User: The target is a GNAT family acetyltransferase from Lentilactobacillus kisonensis.

Target sequence: MKAPAFKEFTNQLDTVTTDGFIFEWQVNDPRERIVGLLIDGKVVGLVKFSREFSSRYNRIESIEVMKEYQGQGYGAMLMAFVMMDSFSNDGFEGFVALTSKSDGTENFYLHLGAKQRTKQLMIFDTEASQYVVSKYLPNGGIFK

Starting nanobody: EVQLVESGGGLVQAGGSLRLSCVASGIDIRNKFMAWYRQPPGNERDWVATIVGRLTMYADSVKGRFTVSRDNAKNTLYLQMNSLEPEDTATYYCWDFYRNIWGQGTLVTVSS

Folding the sequences together gives this model.
């Protein structure tokens, strides 16, 4: 099985098909970045995130894995990418935060080690992010 | 031009130690996602160790024996290799994740 690959689509969304994705994928803020996970050359998942330098963490806006590819750890690999990016920014220390939607996705984040700080706010601290990265992308994968 | 240049390889007896260096030019490697890989003779490149910010990670085969580190002032990545075994014989490569840039490699030979 080929290693997973990551590619930035922030300014190249017209080069990726959105068939199989439910969310509307676009950049709404100049700080947002969109990264795709490719399996055998096919984009099977997307994550949109921003780097919040004032508070030193990465914020995930959206994450989606195509339905037929769910349950295979690809969502966790996309999370691991954002966490590694957090570690690569001075002072961020792997912190990643997101707003949970009451649609069942909060259980996915809790399973990965997120802590629920409010009804809507979930946070991965340094230790949680280190665990996810070590488990799902210990060698970083491939960036295209 | 971005360049990674490894050095410090050589012949060493089993149980010995070596420190490999990877000097980066044309890029600032502070906090960057960097790794060491190795290619044993006749085999594919294997992951050895990763450093990103202060996070370090190691392949099981080297954990406890190898340490990856970075000197920001010298723009240099290091791999300290202790308790070397013949199975550690390989060409060792420094790698930058986001640019997908490899060094030319430095050969480490561990004799029994």
């Amino acid at each position: 099985m080929k290693a997973p690959a990551f590619k930035e689509f922030t300014n190249q969304l017209d080069t990726v098909t959105t068939d199989g994705f439910i969310f509307e994928w676009q950049v709404n803020d100049p700080r947002e970045r969109i990264v795709g996970l490719l399996i055998d050359g096919k984009v099977v998942g997307l994550v949109k995130f921003s780097r919040e330098f004032s508070s030193r963490y990465n914020r995930i806006e959206s994450i989606e894995v195509m339905k037929e590819y769910q349950g295979q750890g690809y969502g966790a690999m996309l999370m691991a990418f954002v966490m590694m990016d957090s570690f690569s920014n001075d002072g961020f220390e792997g912190f990643v935060a997101l707003t949970s939607k009451s649609d069942g996705t909060e259980n996915f984040y809790l399973h990965l080690g997120a802590k629920q700080r409010t009804k809507q706010l979930m946070i991965f601290d340094t230790e949680a992010s280190q665990y996810v990265v070590s488990k799902y992308l210990p060698n970083g994968g491939i960036f295209k | 031009e971005v360049q990674l240049v490894e050095s410090g390889g050589g012949l060493v007896q089993a149980g010995g130690s070596l420190r490999l260096s990877c000097v980066a030019s044309g890029i600032d490697i502070r906090n960057k996602f960097m790794a060491w890989y190795r290619q044993p003779p006749g085999n594919e490149r294997d992951w050895v160790a990763t450093i990103v910010g202060r996070l370090t990670m190691y392949a099981d085969s080297v954990k406890g024996r190898f340490t990856v580190s970075r000197d920001n002032a010298k723009n240099t990545l290091y791999l300290q290799m202790n308790s070397l075994e013949p199975e550690d014989t390989a060409t060792y490569y420094c790698w930058d994740f986001y640019r997908n840039i490899w060094g030319q490699g430095t050969l480490v030979t561990v004799s029994s």

All structures and binding effects here are computed predictions that no experiment has tested.

Numbering each chain sequentially, what does the nanobody variant M57L+Y98H do? M57 in CDR2 rests on target V133, S134 and P138, while Y98 in CDR3 touches target F81 and F143 and hydrogen-bonds to D85.

Model: It is predicted to bind worse, so the starting design remains the baseline. L57 loses target V133, and H98 only grazes F143. The lost contacts may explain the decline, though neither mutation is tested alone.

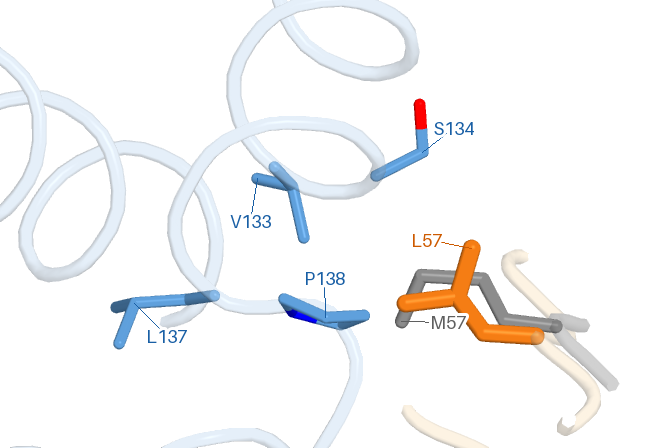
M57L near target V133, S134 and P138, with the old side chain gray, the new one orange and target residues blue. Here and below, any dashes link polar atoms that lie close in one sampled model; the text follows the consensus of the predictions, so the two can differ.

User: What about F33Q+F97N? F33 in CDR1 lies against target M84 and G140, and F97 in CDR3 against target F81, G140, I142 and F143.

Model: This variant is predicted to bind better and becomes the baseline. Q33 keeps target M84 and hydrogen-bonds to the G140 backbone, while N97 bonds to the backbone of target G141 and F143. That loop seems to suit amides, which can pair with exposed backbone groups as phenylalanine cannot.

Binder T50 also gains a bond to the target N139 backbone, and binder V52 and M57 reach target M84, although Y98 loses target F81 and D85.

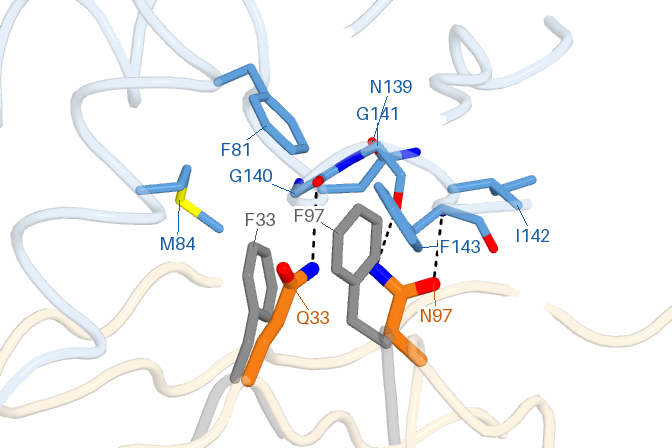
F33Q+F97N with target M84, G140, G141 and F143.

User: Take Q33H+G53R+L55V. Q33 holds target M84 and G140. In CDR2, G53 grazes target F87, and L55 meets target F87, Q130 and V133.

Model: Predicted binding is far worse. The nanobody cannot be placed reliably, so there are no new contacts to interpret. Arginine may crowd a spot that glycine fits, but any of the mutations could be responsible.

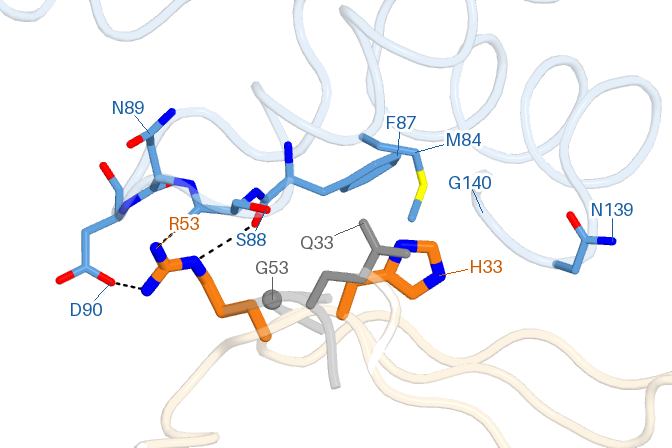
Q33H+G53R with target M84, F87 and G140.

User: How does N31F+L55E+Y98F fare? N31 in CDR1 touches target S88, L55 sits on target F87, Q130 and V133, and Y98 meets target F143.

Model: It is expected to bind far worse, and no dependable complex emerges. One plausible cost is burying the charge of E55 against a largely nonpolar patch.

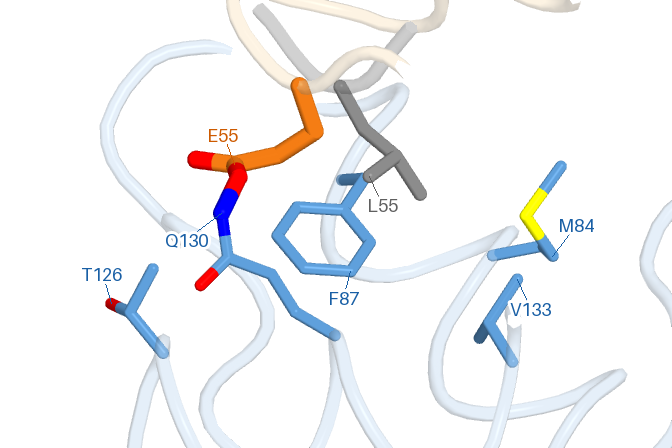
L55E beside target F87, Q130 and V133.

User: And V52W+M57H+N97L? V52 in CDR2 contacts target M84, F87 and S88, M57 contacts target M84, V133 and P138, and N97 bonds to target G141 and F143.

Model: The prediction is much worse binding, with the binding position unresolved. Leucine's side chain cannot make the hydrogen bonds of N97, and tryptophan may be too large for valine's place.

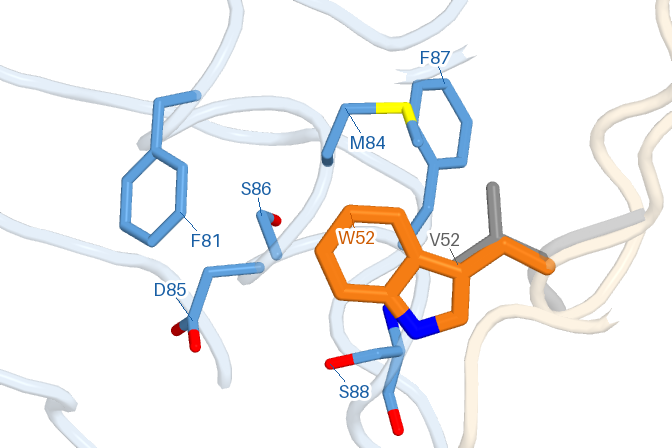
V52W laid onto the earlier design's pose, near target M84, F87 and S88.

User: What happens with D28S+L55F+Y98H? D28 in CDR1 has no lasting target contact, L55 touches target F87, Q130 and V133, and Y98 touches target F143.

Model: The variant is predicted to bind better, and all three mutations enter the baseline. F55 keeps leucine's partners and adds target M84, S28 stays out of contact, and H98 still meets target F143. A broader ring on the nonpolar helical surface is the likeliest benefit, though it is not isolated. Y98H may cost little now because the tyrosine had already lost target F81 and D85.

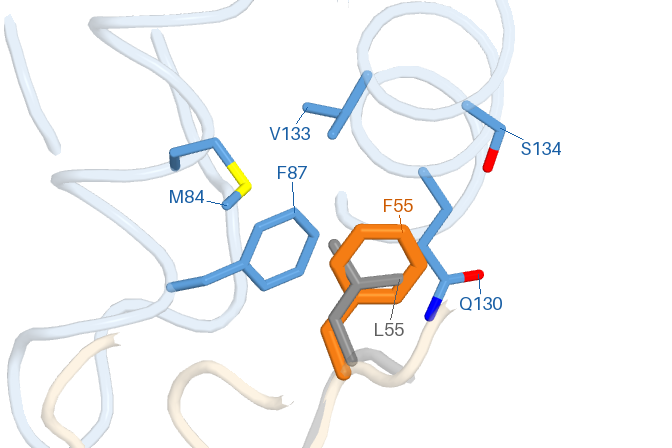
L55F among target M84, F87, Q130 and V133.

User: Consider N31Q+T50I. N31 rests on target S88, and T50 in CDR2 bonds to the target N139 backbone.

Model: This pair is predicted to bind far worse. Q31 shifts to target D90, and I50 touches N139 without the hydrogen bond, suggesting that threonine's hydroxyl matters. A new salt bridge from binder R30 to target D90 does not compensate.

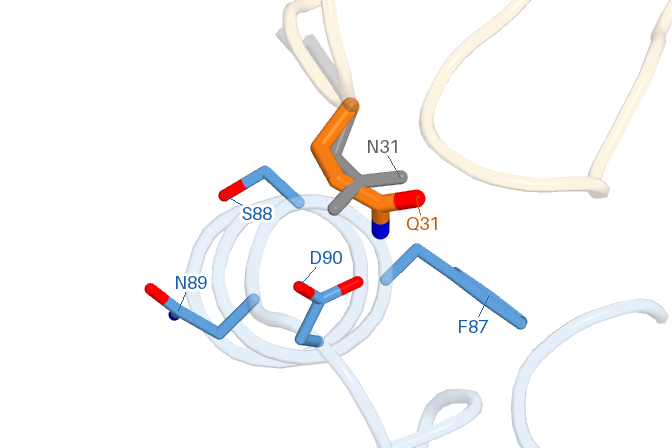
N31Q near target S88 and D90.

User: What of Q33W+R54N? Q33 touches target M84 and bonds to G140, while R54 in CDR2 forms a salt bridge with target E93.

Model: Modeled binding is far worse. W33 keeps glutamine's contacts and adds target F81, but N54 has no stable partner. Binder N97 also loses its bond to target F143, and M57 leaves target M84. The bulky ring may disturb its neighbors, the missing salt bridge may matter, or both.

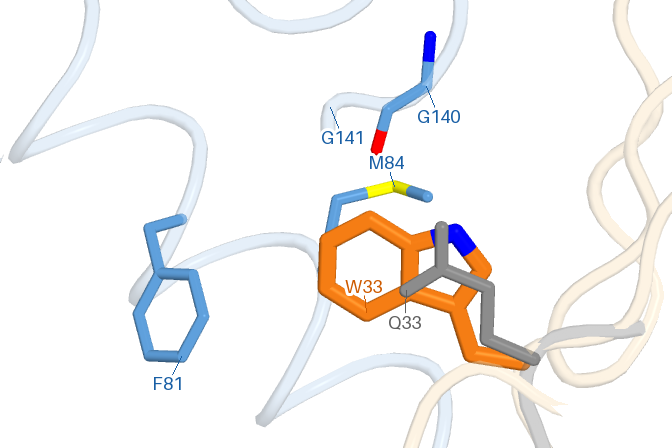
Q33W with target F81, M84 and G140.

User: How about N31T+G53E? N31 meets target S88, and G53 only brushes target F87.

Model: It is predicted to bind much worse, with no trustworthy arrangement of the two proteins. As with G53R, position 53 may lack room for a side chain or need glycine's backbone freedom.

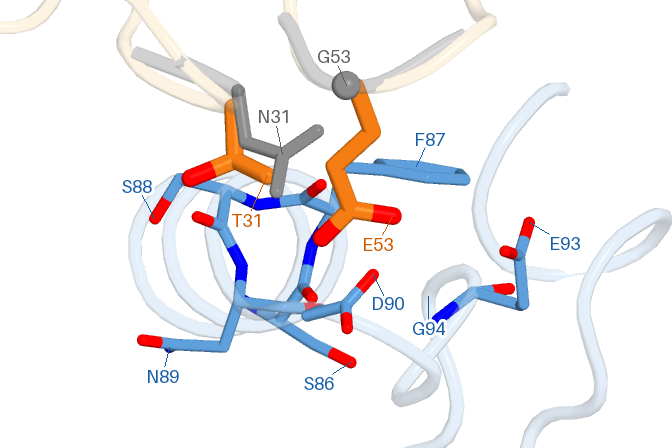
N31T+G53E laid onto the earlier design's pose, near target F87, S88 and D90.

User: And Q33I+M57E? Q33 contacts target M84 and the G140 backbone, and M57 lies on target M84, V133 and P138.

Model: Far worse binding is predicted, and the complex is too uncertain to read. Isoleucine lacks glutamine's hydrogen-bonding group, and glutamate would bring charge to a greasy surface, so either could hurt.

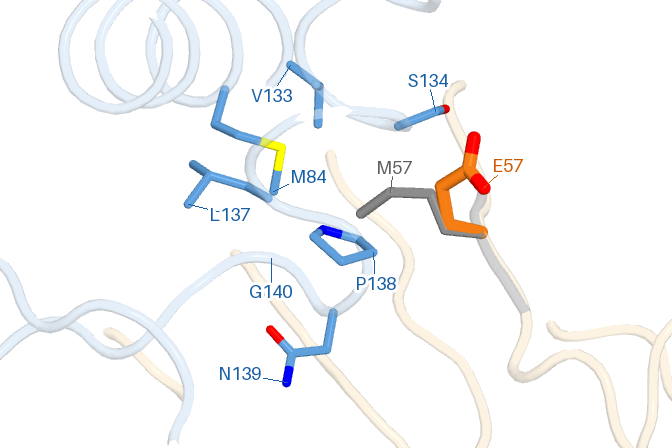
M57E laid onto the earlier design's pose, near target M84, V133 and P138.

User: What does N31H+R54P do? N31 touches target S88, and R54 pairs with target E93.

Model: The variant is expected to bind far worse. H31 keeps target S88 and adds D90, but P54 loses the salt bridge and scarcely reaches target F87. That loss, or proline's constraint on the CDR2 turn, could account for it.

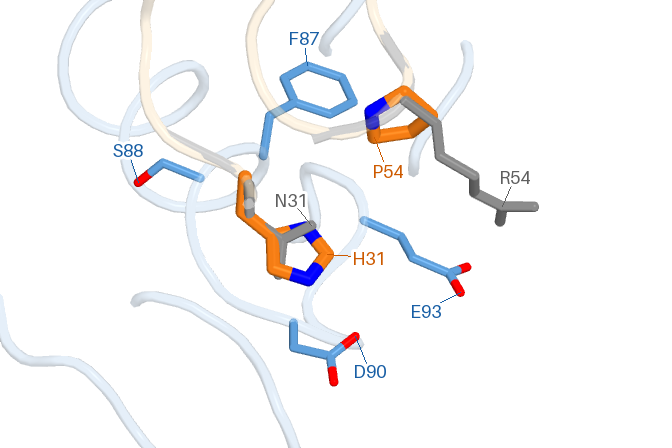
N31H+R54P with target F87, S88, D90 and E93.

User: Take T50M+F55V. T50 bonds to the target N139 backbone, and F55 covers target M84, F87, Q130 and V133.

Model: Against the baseline, it is predicted to bind far worse. M50 touches target G140 without the bond, V55 reaches only target F87 and Q130, and binder M57 trades target M84 for S134. Losing both the hydroxyl and the ring's coverage probably outweighs new links from binder R30 and N31 to target D90.

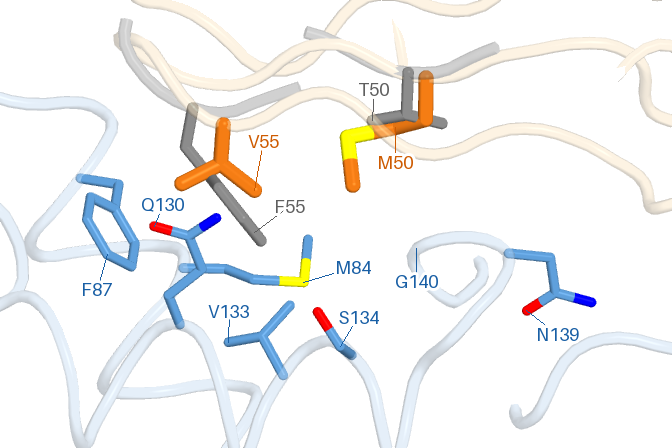
T50M+F55V with target F87, Q130, N139 and G140.

User: What about F55W+N97K? F55 sits on that same patch, and N97 bonds to the backbone of target G141 and F143.

Model: Computed binding is much worse. W55 keeps the same partners, but K97 only skims its two. Binder W47, in the framework, loses target P138, and M57 loses target V133 and P138, although R30 pairs with target D90. Lysine may fit the loop poorly, or the larger ring may shift the nanobody.

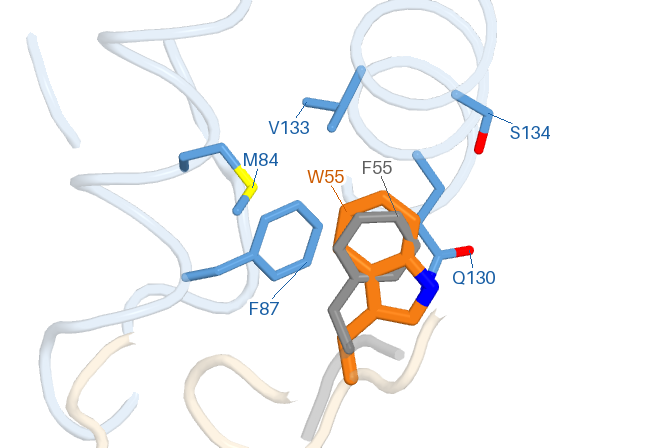
F55W among target M84, F87, Q130 and V133.

User: How does T56P+M57L fare? T56 in CDR2 makes no persistent target contact, and M57 touches target M84, V133 and P138.

Model: It is predicted to bind better and becomes the baseline. P56 stays off the target, while L57 rests on target V133 and S134. Binder Q33 gains a bond to the target G141 backbone and R30 pairs with target D90, though F55 loses target M84.

Proline may steady CDR2 in a useful shape, but the contacts do not settle the cause. M57L also appears in an earlier variant predicted to bind worse, so it cannot take the credit by itself.

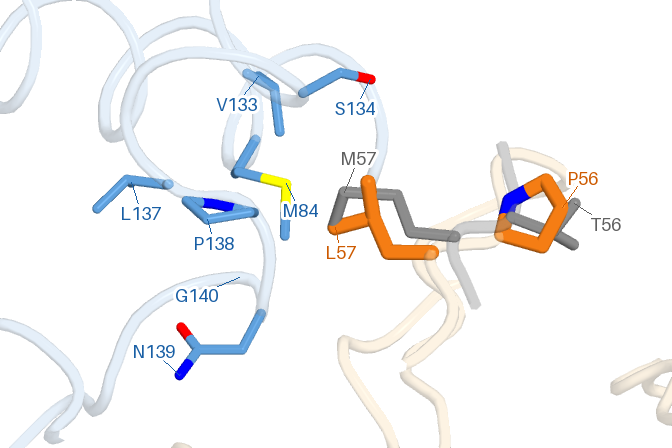
T56P+M57L near target V133, S134 and P138.

User: And L57M+W95F+N97R? L57 meets target V133 and S134, W95 in CDR3 lies on target I142, and N97 bonds to target G141 and F143.

Model: This combination is predicted to bind far worse. M57 regains its earlier contacts, F95 loses target I142, and R97 lies along target G140 and G141, bonding to the N139 and G141 backbone. Meanwhile, binder Q33 loses its bond to G141 and T50 its bond to N139. Arginine may be displacing its neighbors' bonds, and the smaller ring may add to the cost.

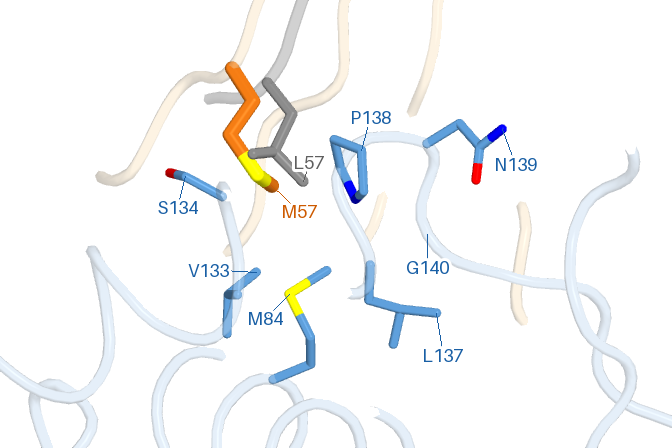
L57M near target M84, V133, S134 and P138.

User: What happens with V52Y+F55L? V52 touches target M84, F87 and S88, and F55 touches target F87, Q130 and V133.

Model: Much worse binding is expected, with no convincing placement on the target. Leucine at 55 allows a complex in earlier designs, so suspicion falls on tyrosine's bulk at 52.

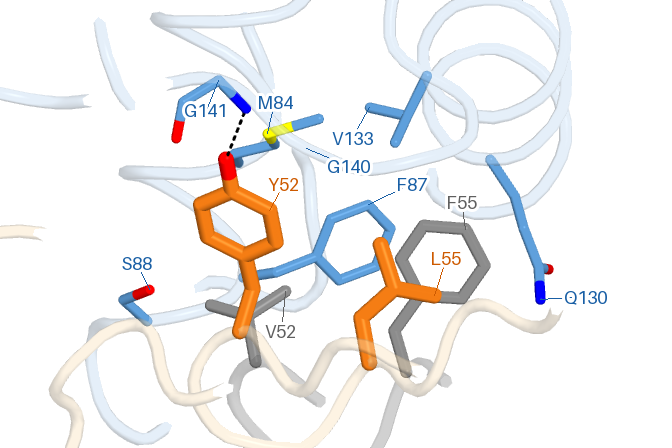
V52Y+F55L with target M84, F87, S88 and V133.

User: Consider V52N+G53A+N97H. V52 contacts target M84, F87 and S88, G53 grazes target F87, and N97 bonds to target G141 and F143.

Model: It is predicted to bind far worse, and its contacts cannot be assigned with confidence. Polarity at 52, a methyl group at 53 or altered hydrogen-bond geometry at 97 could each contribute.

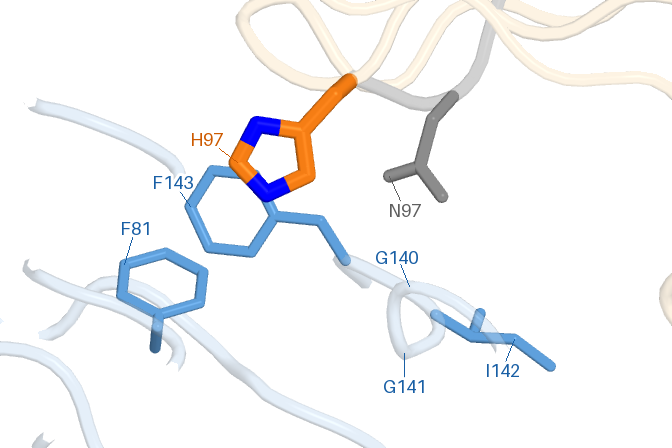
N97H near target G141, I142 and F143.

User: Which design is best overall, and what does this target want from a binder?

Model: The best carries D28S+F33Q+L55F+T56P+M57L+F97N+Y98H. It is predicted to bind far better than the start, with a confidently modeled interface.

Its sequence: EVQLVESGGGLVQAGGSLRLSCVASGISIRNKQMAWYRQPPGNERDWVATIVGRFPLYADSVKGRFTVSRDNAKNTLYLQMNSLEPEDTATYYCWDNHRNIWGQGTLVTVSS

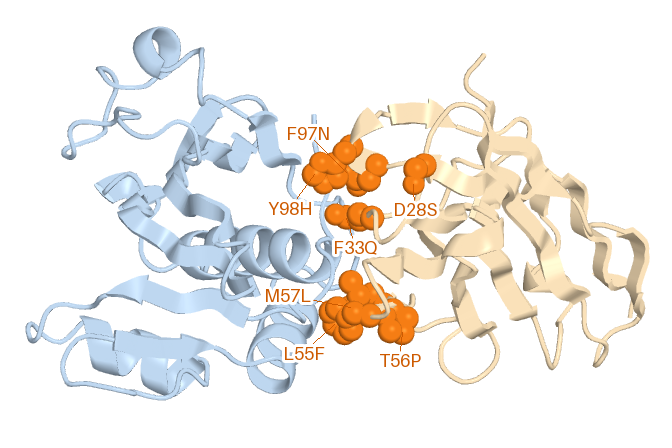
The whole final complex, with the target pale blue, the binder pale orange and side chains that differ from the start as orange spheres.

Along the target loop from N139 to F143, the predictions favor neutral polar side chains that bond to the backbone: binder Q33, T50 and N97. Rings flank them, with binder W47 on target P138 and N139, W95 on target I142, and H98 on target F143.

On the target's helices, they favor nonpolar side chains of fitting size: compact V52 against target M84, F87 and S88, aromatic F55 against target F87, Q130 and V133, and L57, next to P56, against target V133 and S134. Binder R30 and N31 add polar links to target D90, though these also occur in poorer variants.

The predictions argue against charge at binder positions 55, 57 and 97, large rings or a polar group at 52, losing the hydroxyl at 50, and replacing G53 or R54. Because every variant combines mutations, each of these preferences is an inference.